# Shaping a nanobody against a ferredoxin-like domain

The starting design was a 124-residue nanobody modelled against the strands and an adjoining loop of a bacterial DAHP synthase ferredoxin-like domain-containing protein. All structures and binding outcomes here were computed predictions, not measurements.

Target sequence: MLIIMKKSADEEALVKIKEYLINRNFDIHQSTGANRTIIGVIGDTETLDAPTLERMPGVLQVVRISKEE

Starting nanobody: QVQLVESGGGLVQAGGSLRLSCAASGRTSSLLFMGWFRRAPGKEREFVATILLIVDMPFYTDSVKGRFTISRDHAKNTVSLQMNSLRPEDTAVYYCAALKYLSDYDDKENYNYWGQGTRVTVSA

Here is the predicted structure of the unmutated complex.
């Protein structure tokens, strides 16, 4: 699962979404760059509700990754 | 086992345009990002643009925003960079690169596959 953050997302929004995921026993990877932060969610992501995550402040889009090779 | 081949480089006057293309072949289904880095004379490779393939979301370095457009051709594993309003400081060798794992998408050290590069020269 990828969580794409808005360009306008601040540190507070990032901290809140990371805490939300860590409290539910997920690991995270962060991809940072010139534009947007992308959060990779590691764990049993089928238990996460994508619409709920998309409503969190600073979130642009939640994307479920297709199977890997 | 991904192979990247760039094309479209050349000589252009300042204010002009060029379109670069990158064709990917091999095990491309595992790629997360495809994008462009450039190396100006005497400098290290720097990030230009990349696209998150799963949603076709583009990302740009600040100096090219509004001038460069990265896009994907869904018909053939091809990523293009449309470069408009070119400046002499855009003169560089442009490299196509592909990133397999989620990591900082503007860091050249994270990219797994690289093309051989195509030269862009922008004359004053």
């Amino acid at each position: 699962m990828l969580i794409i953050m808005k360009k306008s997302a601040d540190e507070e929004a990032l901290v809140k979404i990371k805490e939300y995921l860590i409290n539910r026993n997920f690991d995270i990877h962060q991809s940072t760059g010139a534009n947007r932060t992308i959060i990779g969610v590691i764990g049993d992501t089928e238990t996460l509700d994508a619409p709920t995550l998309e409503r969190m402040p600073g979130v642009l889009q939640v994307v479920r990754i297709s199977k890997e090779e | 086992q991904v192979q990247l081949v760039e094309s479209g480089g050349g000589l252009v006057q300042a204010g002009g345009s060029l379109r670069l293309s990158c064709a990917a072949s091999g095990r491309t289904s595992s790629l997360l990002f495809m994008g462009w880095f450039r190396r100006a004379p005497g400098k290290e490779r720097e990030f230009v643009a990349t696209i998150l393939l799963i949603v076709d979301m583009p990302f740009y370095t600040d100096s090219v925003k509004g001038r460069f457009t990265i896009s994907r051709d869904h018909a053939k594993n091809t990523v293009s960079l449309q470069m408009n309003s070119l400046r002499p400081e855009d003169t560089a060798v442009y490299y196509c690169a592909a990133l397999k794992y989620l990591s900082d998408y503007d860091d050249k050290e994270n990219y797994n596959y690289w093309g051989q590069g195509t030269r862009v020269t922008v004359s004053a």

Numbering is sequential along each chain and follows no antibody scheme. In the binder's CDR2, L52, I54, V55, M57 and F59 covered a largely hydrophobic surface formed by target L2, I4, R36, I38 and V63. Binder F33, in CDR1, also met target I38. CDR3 residues 102 to 106 followed the target strand from H29 to G33 and reached the loop at A34 and N35.

Each mutant was built on, and compared with, the best design so far, called the parent sequence.

## The CDRs across the target's strands

The first mutant was S30H+D104N. Binder S30 had grazed target E69, while D104 had rested on target T32 and hydrogen-bonded to its backbone. The pair left the predicted stability of the complex about unchanged, and the parent sequence stayed. Binder H30 brushed target E68, and N104 kept the backbone bond, suggesting that this bond did not require a negative charge.

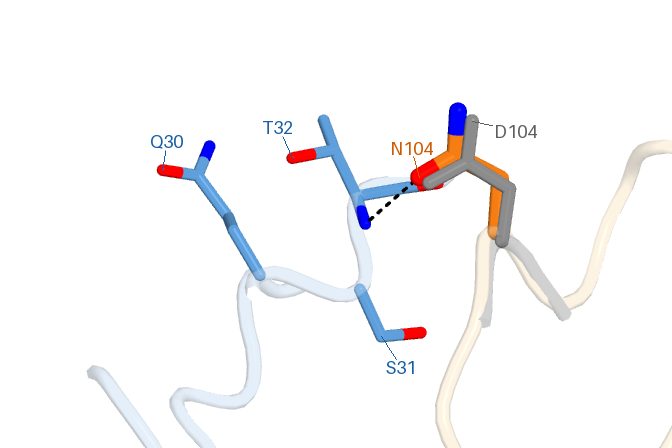
D104N beside target Q30, S31 and T32, with the old side chain gray, the new one orange and target residues blue. Each close-up shows one of several predicted models, with close polar atoms joined by dashes; the text counts only contacts that most of the models share.

V55R+D104S replaced the valine lying against target V63 and the aspartate bonded to target T32. Versus the parent sequence, this mutant was predicted to bind worse. It had no reliable modelled position, so contacts could not explain the result. A charge on a hydrophobic patch or the shorter reach of serine might have been responsible.

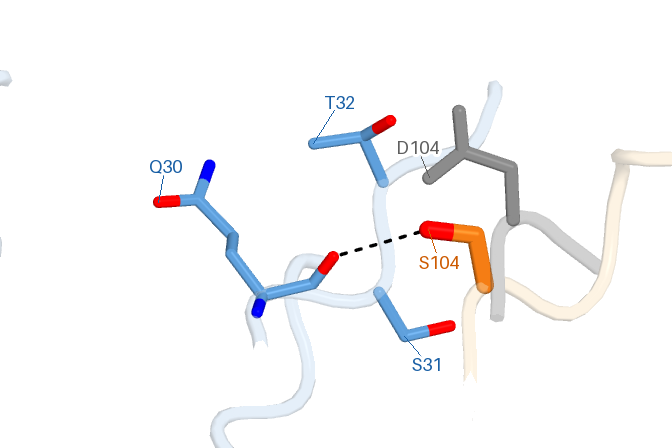
D104S near target Q30, S31 and T32.

In R27S+L52V, the original arginine had only skimmed target E69, whereas the leucine had sat against target L2. In the prediction, the mutant looked like a step backward, and its placement was uncertain. Valine may have been too short to reach target L2, although the loss of arginine could also have mattered.

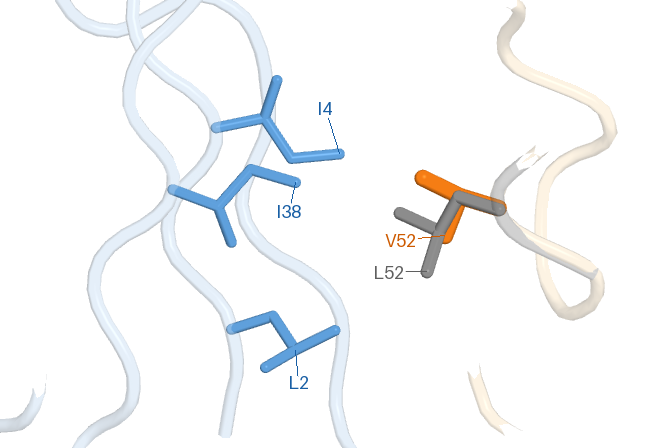
L52V with target L2, I4 and I38.

V55I+Y105L altered two loops. Binder V55 had touched target V63, and Y105 had lain across target T32, G33, R36 and I38, hydrogen-bonding to the backbone of N35 and R36. Given these mutations, the binder was predicted to bind better, and both entered the parent sequence.

Binder I55 still met target V63, while L105 settled against target A34. Framework D62 gained a hydrogen bond to target N35, and binder F33 eased away from target I38. Isoleucine may have covered the hydrophobic patch more fully, or removing the tyrosine may have let the binder sit more comfortably.

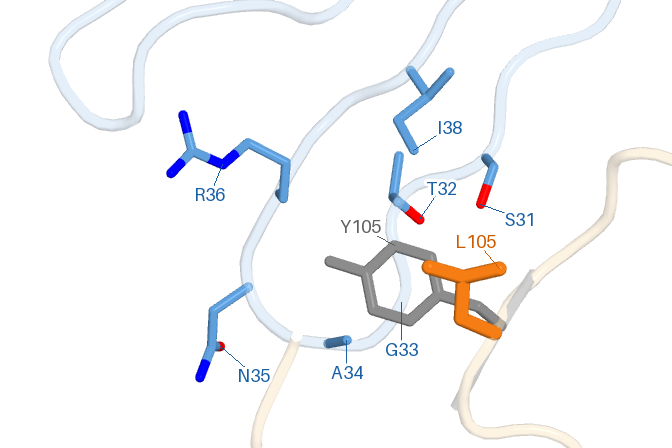
Y105L beside target residues S31 to R36 and I38.

## CDR3 along the target's strand and loop

D104G+D106P removed two aspartates that had hydrogen-bonded to the target backbone at T32 and A34, the second also resting on target G33. The variant was expected to fall far short of the parent sequence in binding. No dependable arrangement emerged. Neither replacement has a side chain that can hydrogen-bond, and flexible glycine together with rigid proline could have reshaped the loop.

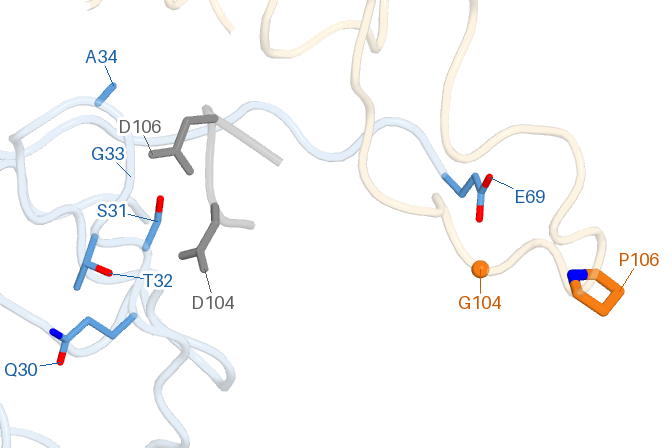
D104G+D106P laid onto the parent's pose, near target Q30 to A34 and E69.

L102K+D104S exchanged a leucine nestled against target L2, S31 and I38, along with the aspartate bonded to target T32. Predicted affinity fell sharply, and the binder could not be placed with confidence. Burying lysine's charge beside hydrophobic residues would plausibly be costly, though the serine may have shared the blame.

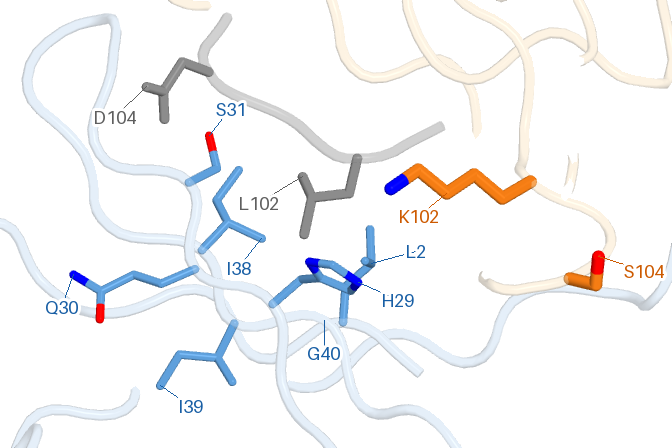
L102K+D104S superimposed on the parent's pose, with target L2, H29 to S31 and I38 to G40.

## Around target R36 and I38

S29T+F59H changed a serine that had grazed target E68 and a phenylalanine that had covered target R36 and I38. The mutations destabilized the modelled complex. Binder T29 made no persistent contact, and H59 retained target R36 but lost I38. The smaller, more polar ring was probably a poorer partner for isoleucine, although it was not tested alone.

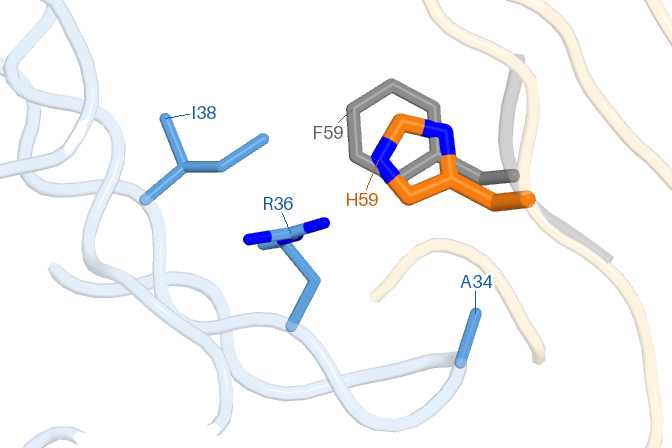
F59H beside target A34, R36 and I38.

Before S103L+D106Y, the backbone of binder S103 had hydrogen-bonded to target S31, and D106 had engaged target G33 and A34. Compared with the parent sequence, the mutant was computed to bind worse.

Binder L103 had no lasting contact, while Y106 spread over target S31 to G33 and bonded to the backbone of target R36. Some packing appeared elsewhere, but binder L102 lost target S31 and I38, and framework F47 lost target A34. Making room for the large ring may have displaced useful neighbours.

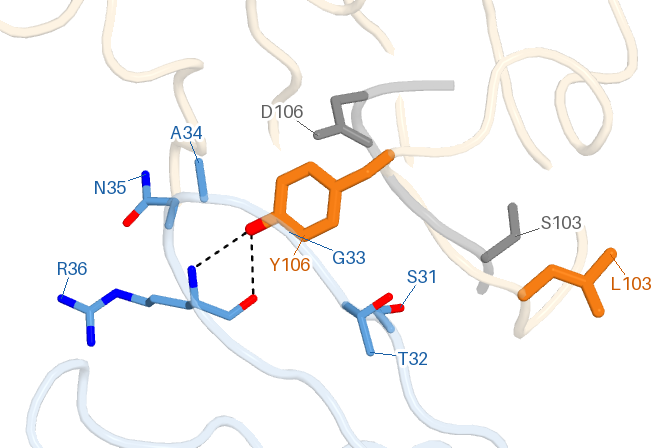
S103L+D106Y along target S31 to R36.

L102Q+S103Q replaced the leucine lying on target L2, S31 and I38 and the serine whose backbone bonded to target S31. This mutant looked like an improvement in predicted binding and became the parent sequence.

Binder Q102 kept the leucine's packing partners and added target H29. Its side chain hydrogen-bonded to target S31 and to the backbone of target H29, I38 and G40, and its own backbone bonded to target H29. Binder Q103 made only glancing contacts, while L105 gained a backbone-to-backbone bond with target T32. Glutamine at 102 was the likelier contributor, since its methylene groups can pack while its amide satisfies backbone polar groups, but the two mutations were not separated.

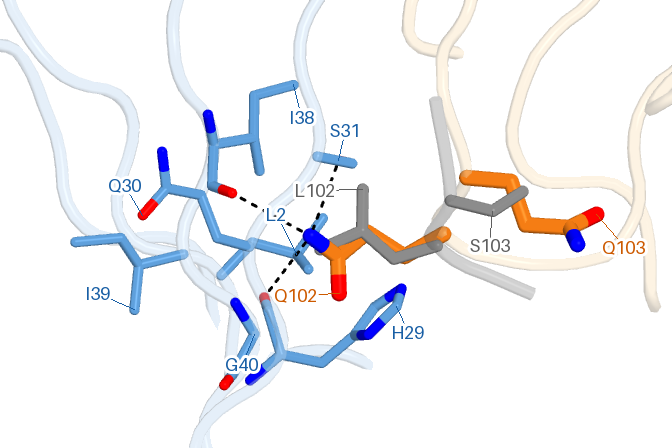
L102Q+S103Q with target L2, H29 to S31 and I38 to G40.

F33A+Q102L trimmed a ring that had lightly touched target I38 and restored leucine in place of the glutamine bonded to target H29, S31, I38 and G40. With this pair, the binder was predicted to bind far worse. Binder A33 made no stable contact. L102 still packed and kept its backbone bond to target H29, but the side-chain bonds vanished, as did the bond from binder L105 to target T32. This supported a role for the amide, though losing the ring could also have weakened the binder's own packing.

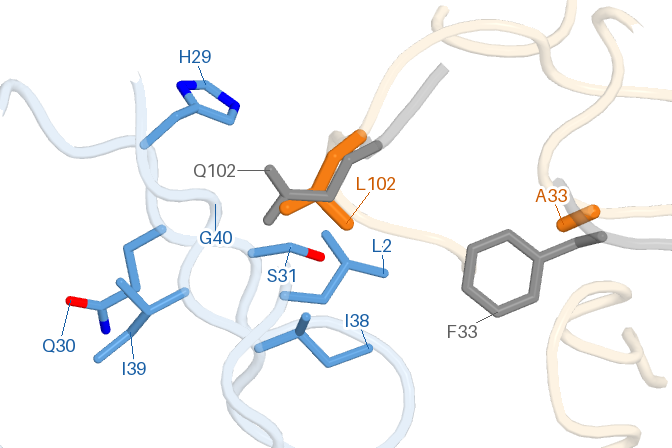
F33A+Q102L near target L2, H29, S31, I38 and G40.

## CDR2 and the rim of the interface

L52I+Q103T concerned two light contacts, binder L52 with target L2 and I4, and binder Q103 with target S31 and T32. The variant was expected to bind far less well than the parent sequence. It yielded no trustworthy pose from which to read a cause. Both new residues branch close to the backbone, which might have disturbed the shapes of their loops.

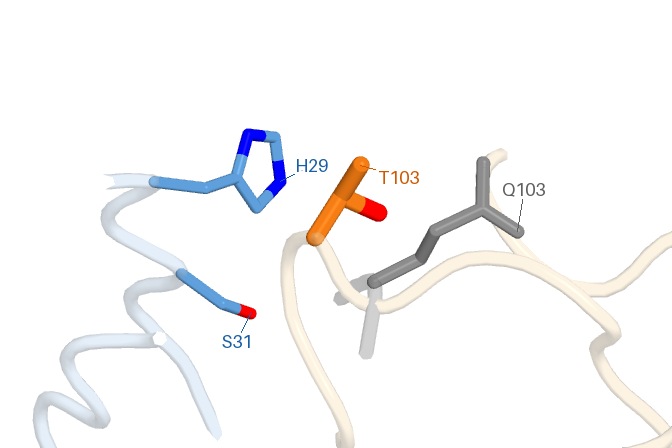
Q103T beside target H29 and S31.

I54A+N112D shortened an isoleucine that had leaned on target V63 and I65 and added a charge at a CDR3 position without persistent target contact. Computed affinity rose, and both mutations were carried forward. Binder A54 only brushed target V63, and D112 remained out of steady contact, so the contacts did not explain the gain. Relief of crowding and a change in overall charge were both possible.

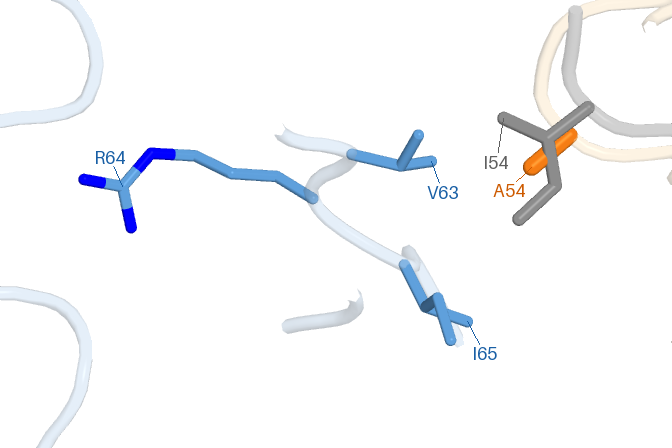
I54A with target V63, R64 and I65.

A54I+I55L replaced the alanine grazing target V63 and the isoleucine resting on that same residue. The predicted outcome was a less stable complex. Binder I54 regained target V63 and I65, and L55 met target Q61 and V63, but binder L52 and F59 lost their packing on target L2 and I38, respectively. The changed bulk at this rim may have lifted the rest of CDR2.

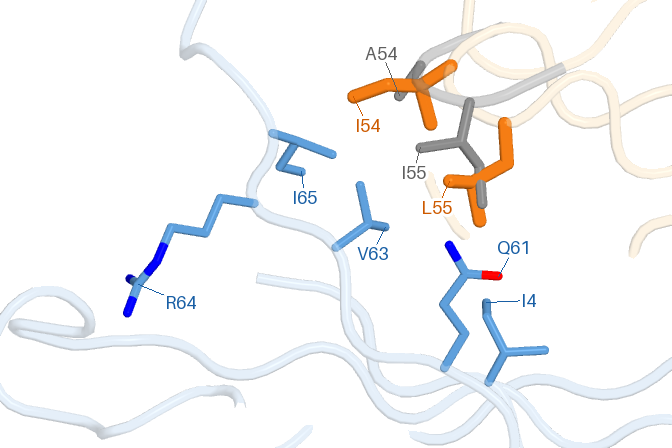
A54I+I55L near target I4, Q61, V63 and I65.

## The CDR3 hydrogen bonds and their surroundings

Q102H+L105H replaced the glutamine bonded to target H29, S31, I38 and G40 and the leucine that lay on target G33 and paired with the backbone of T32. Versus the parent sequence, predicted binding was far worse, with no well-defined placement. Histidine can form hydrogen bonds, but its rigid ring may not have matched the geometry of glutamine, and the second ring may have fitted poorly too.

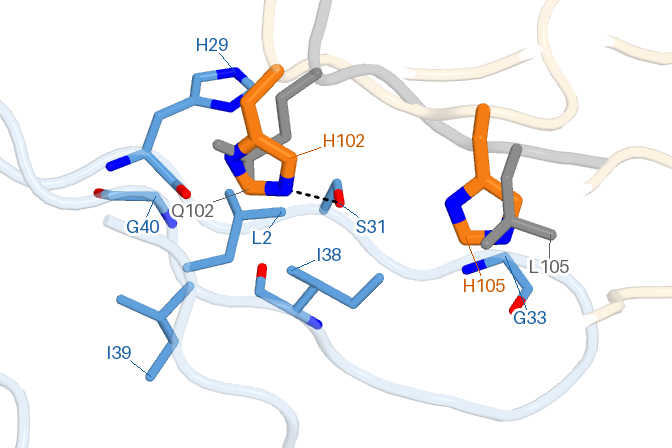
Q102H+L105H with target L2, H29, S31, G33 and I38 to G40.

Q102I+L105V put branched hydrophobic residues in place of the same hydrogen-bonded glutamine and the leucine on target G33. The modelled mutant looked like a large step backward. Binder I102 touched target L2 and H29 to S31 without hydrogen bonds. V105 kept target G33 but lost the backbone pairing, and binder D62 lost its bond to target N35. Packing apparently could not make up for these polar contacts.

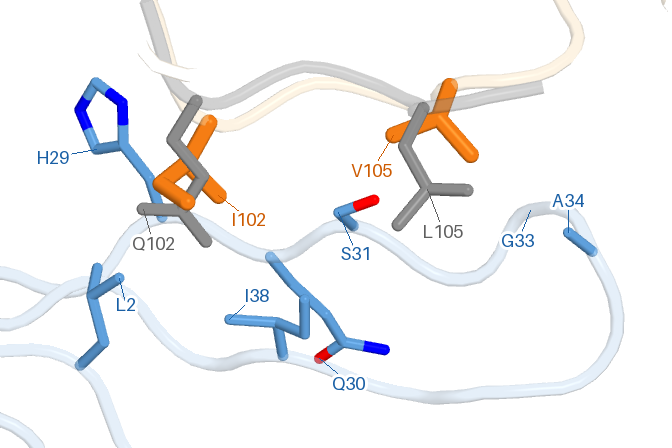
Q102I+L105V beside target L2, H29 to S31, G33, A34 and I38.

L32F+I55Y introduced aromatic rings where binder L32 had touched target L2 and I65, and I55 had touched target V63. So modified, the binder was expected to bind much worse. Binder F32 kept only target L2, while Y55 reached target I4, Q61 and V63 and hydrogen-bonded to Q61. Meanwhile, binder Q102 lost its packing on target L2 and its own backbone's bond to target H29, and D62 released target N35. The rings may have won local contacts by shifting the whole binder.

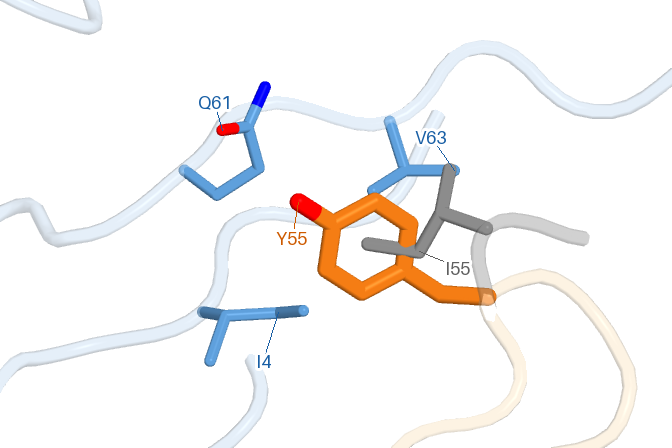
I55Y near target I4, Q61 and V63.

Q103H+D104Q changed a glutamine skimming target S31 and T32 and an aspartate bonded to both the backbone and side chain of target T32. The variant was predicted to fall well short of the parent sequence. The backbone of binder H103 bonded to target S31, but Q104 kept only the backbone bond of the two with target T32. Binder Q102 lost its bond to target G40, and L105 its pairing with target T32. The longer side chain at 104, or the ring beside it, may have pushed CDR3 out of alignment.

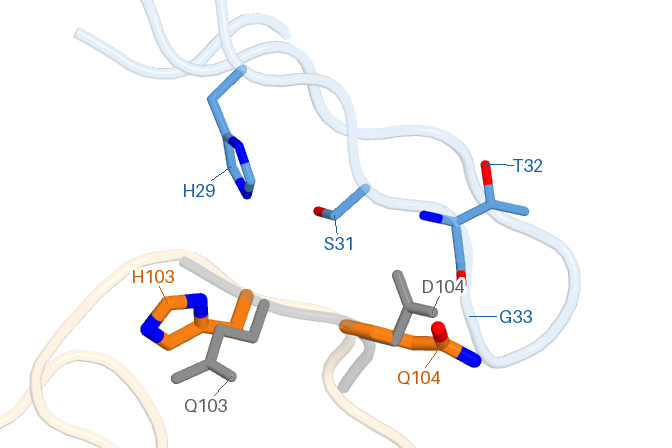
Q103H+D104Q with target H29, S31, T32 and G33.

## The whole interface

The best design carried I54A+V55I+L102Q+S103Q+Y105L+N112D. It was predicted to bind far better than the starting design, although confidence in its modelled interface was only moderate.

Final nanobody: QVQLVESGGGLVQAGGSLRLSCAASGRTSSLLFMGWFRRAPGKEREFVATILLAIDMPFYTDSVKGRFTISRDHAKNTVSLQMNSLRPEDTAVYYCAALKYQQDLDDKENYDYWGQGTRVTVSA

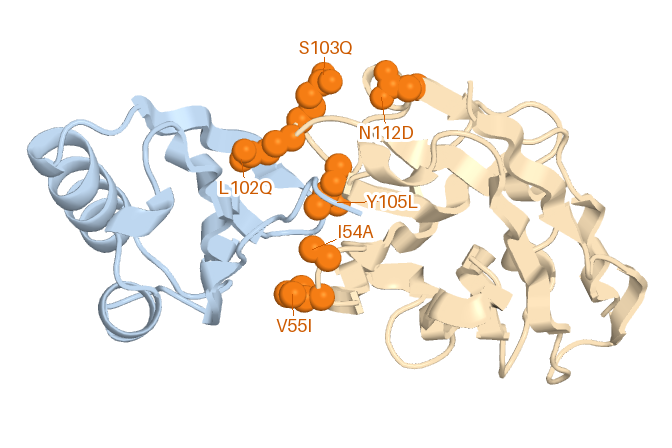
The final complex, with the target pale blue, the binder pale orange and side chains that differ from the start as orange spheres.

The predictions favored a CDR3 that hydrogen-bonded to the target's backbone. Glutamine at binder position 102 combined packing on target L2 and I38 with bonds to target H29, S31, I38 and G40. Aspartates at 104 and 106 held target T32 and A34, with leucine at 105 between them. Asparagine appeared tolerable at 104 in the starting design.

Across target L2, I4, I38, V63 and I65, the predictions favored hydrophobic cover from binder L32, L52, I55, M57 and F59, with a small residue at 54. Framework D62 added a hydrogen bond to target N35.

They disfavored mutants with charged, aromatic or purely hydrophobic residues at binder position 102, glycine, serine or glutamine at 104, proline at 106, valine or isoleucine at 52, or large rings at 32, 55 and 106. Because mutations came in pairs, each single-position preference remains an inference. The broader pattern was to avoid bulk that gained local contacts at the expense of the CDR3 hydrogen bonds or the existing hydrophobic cover.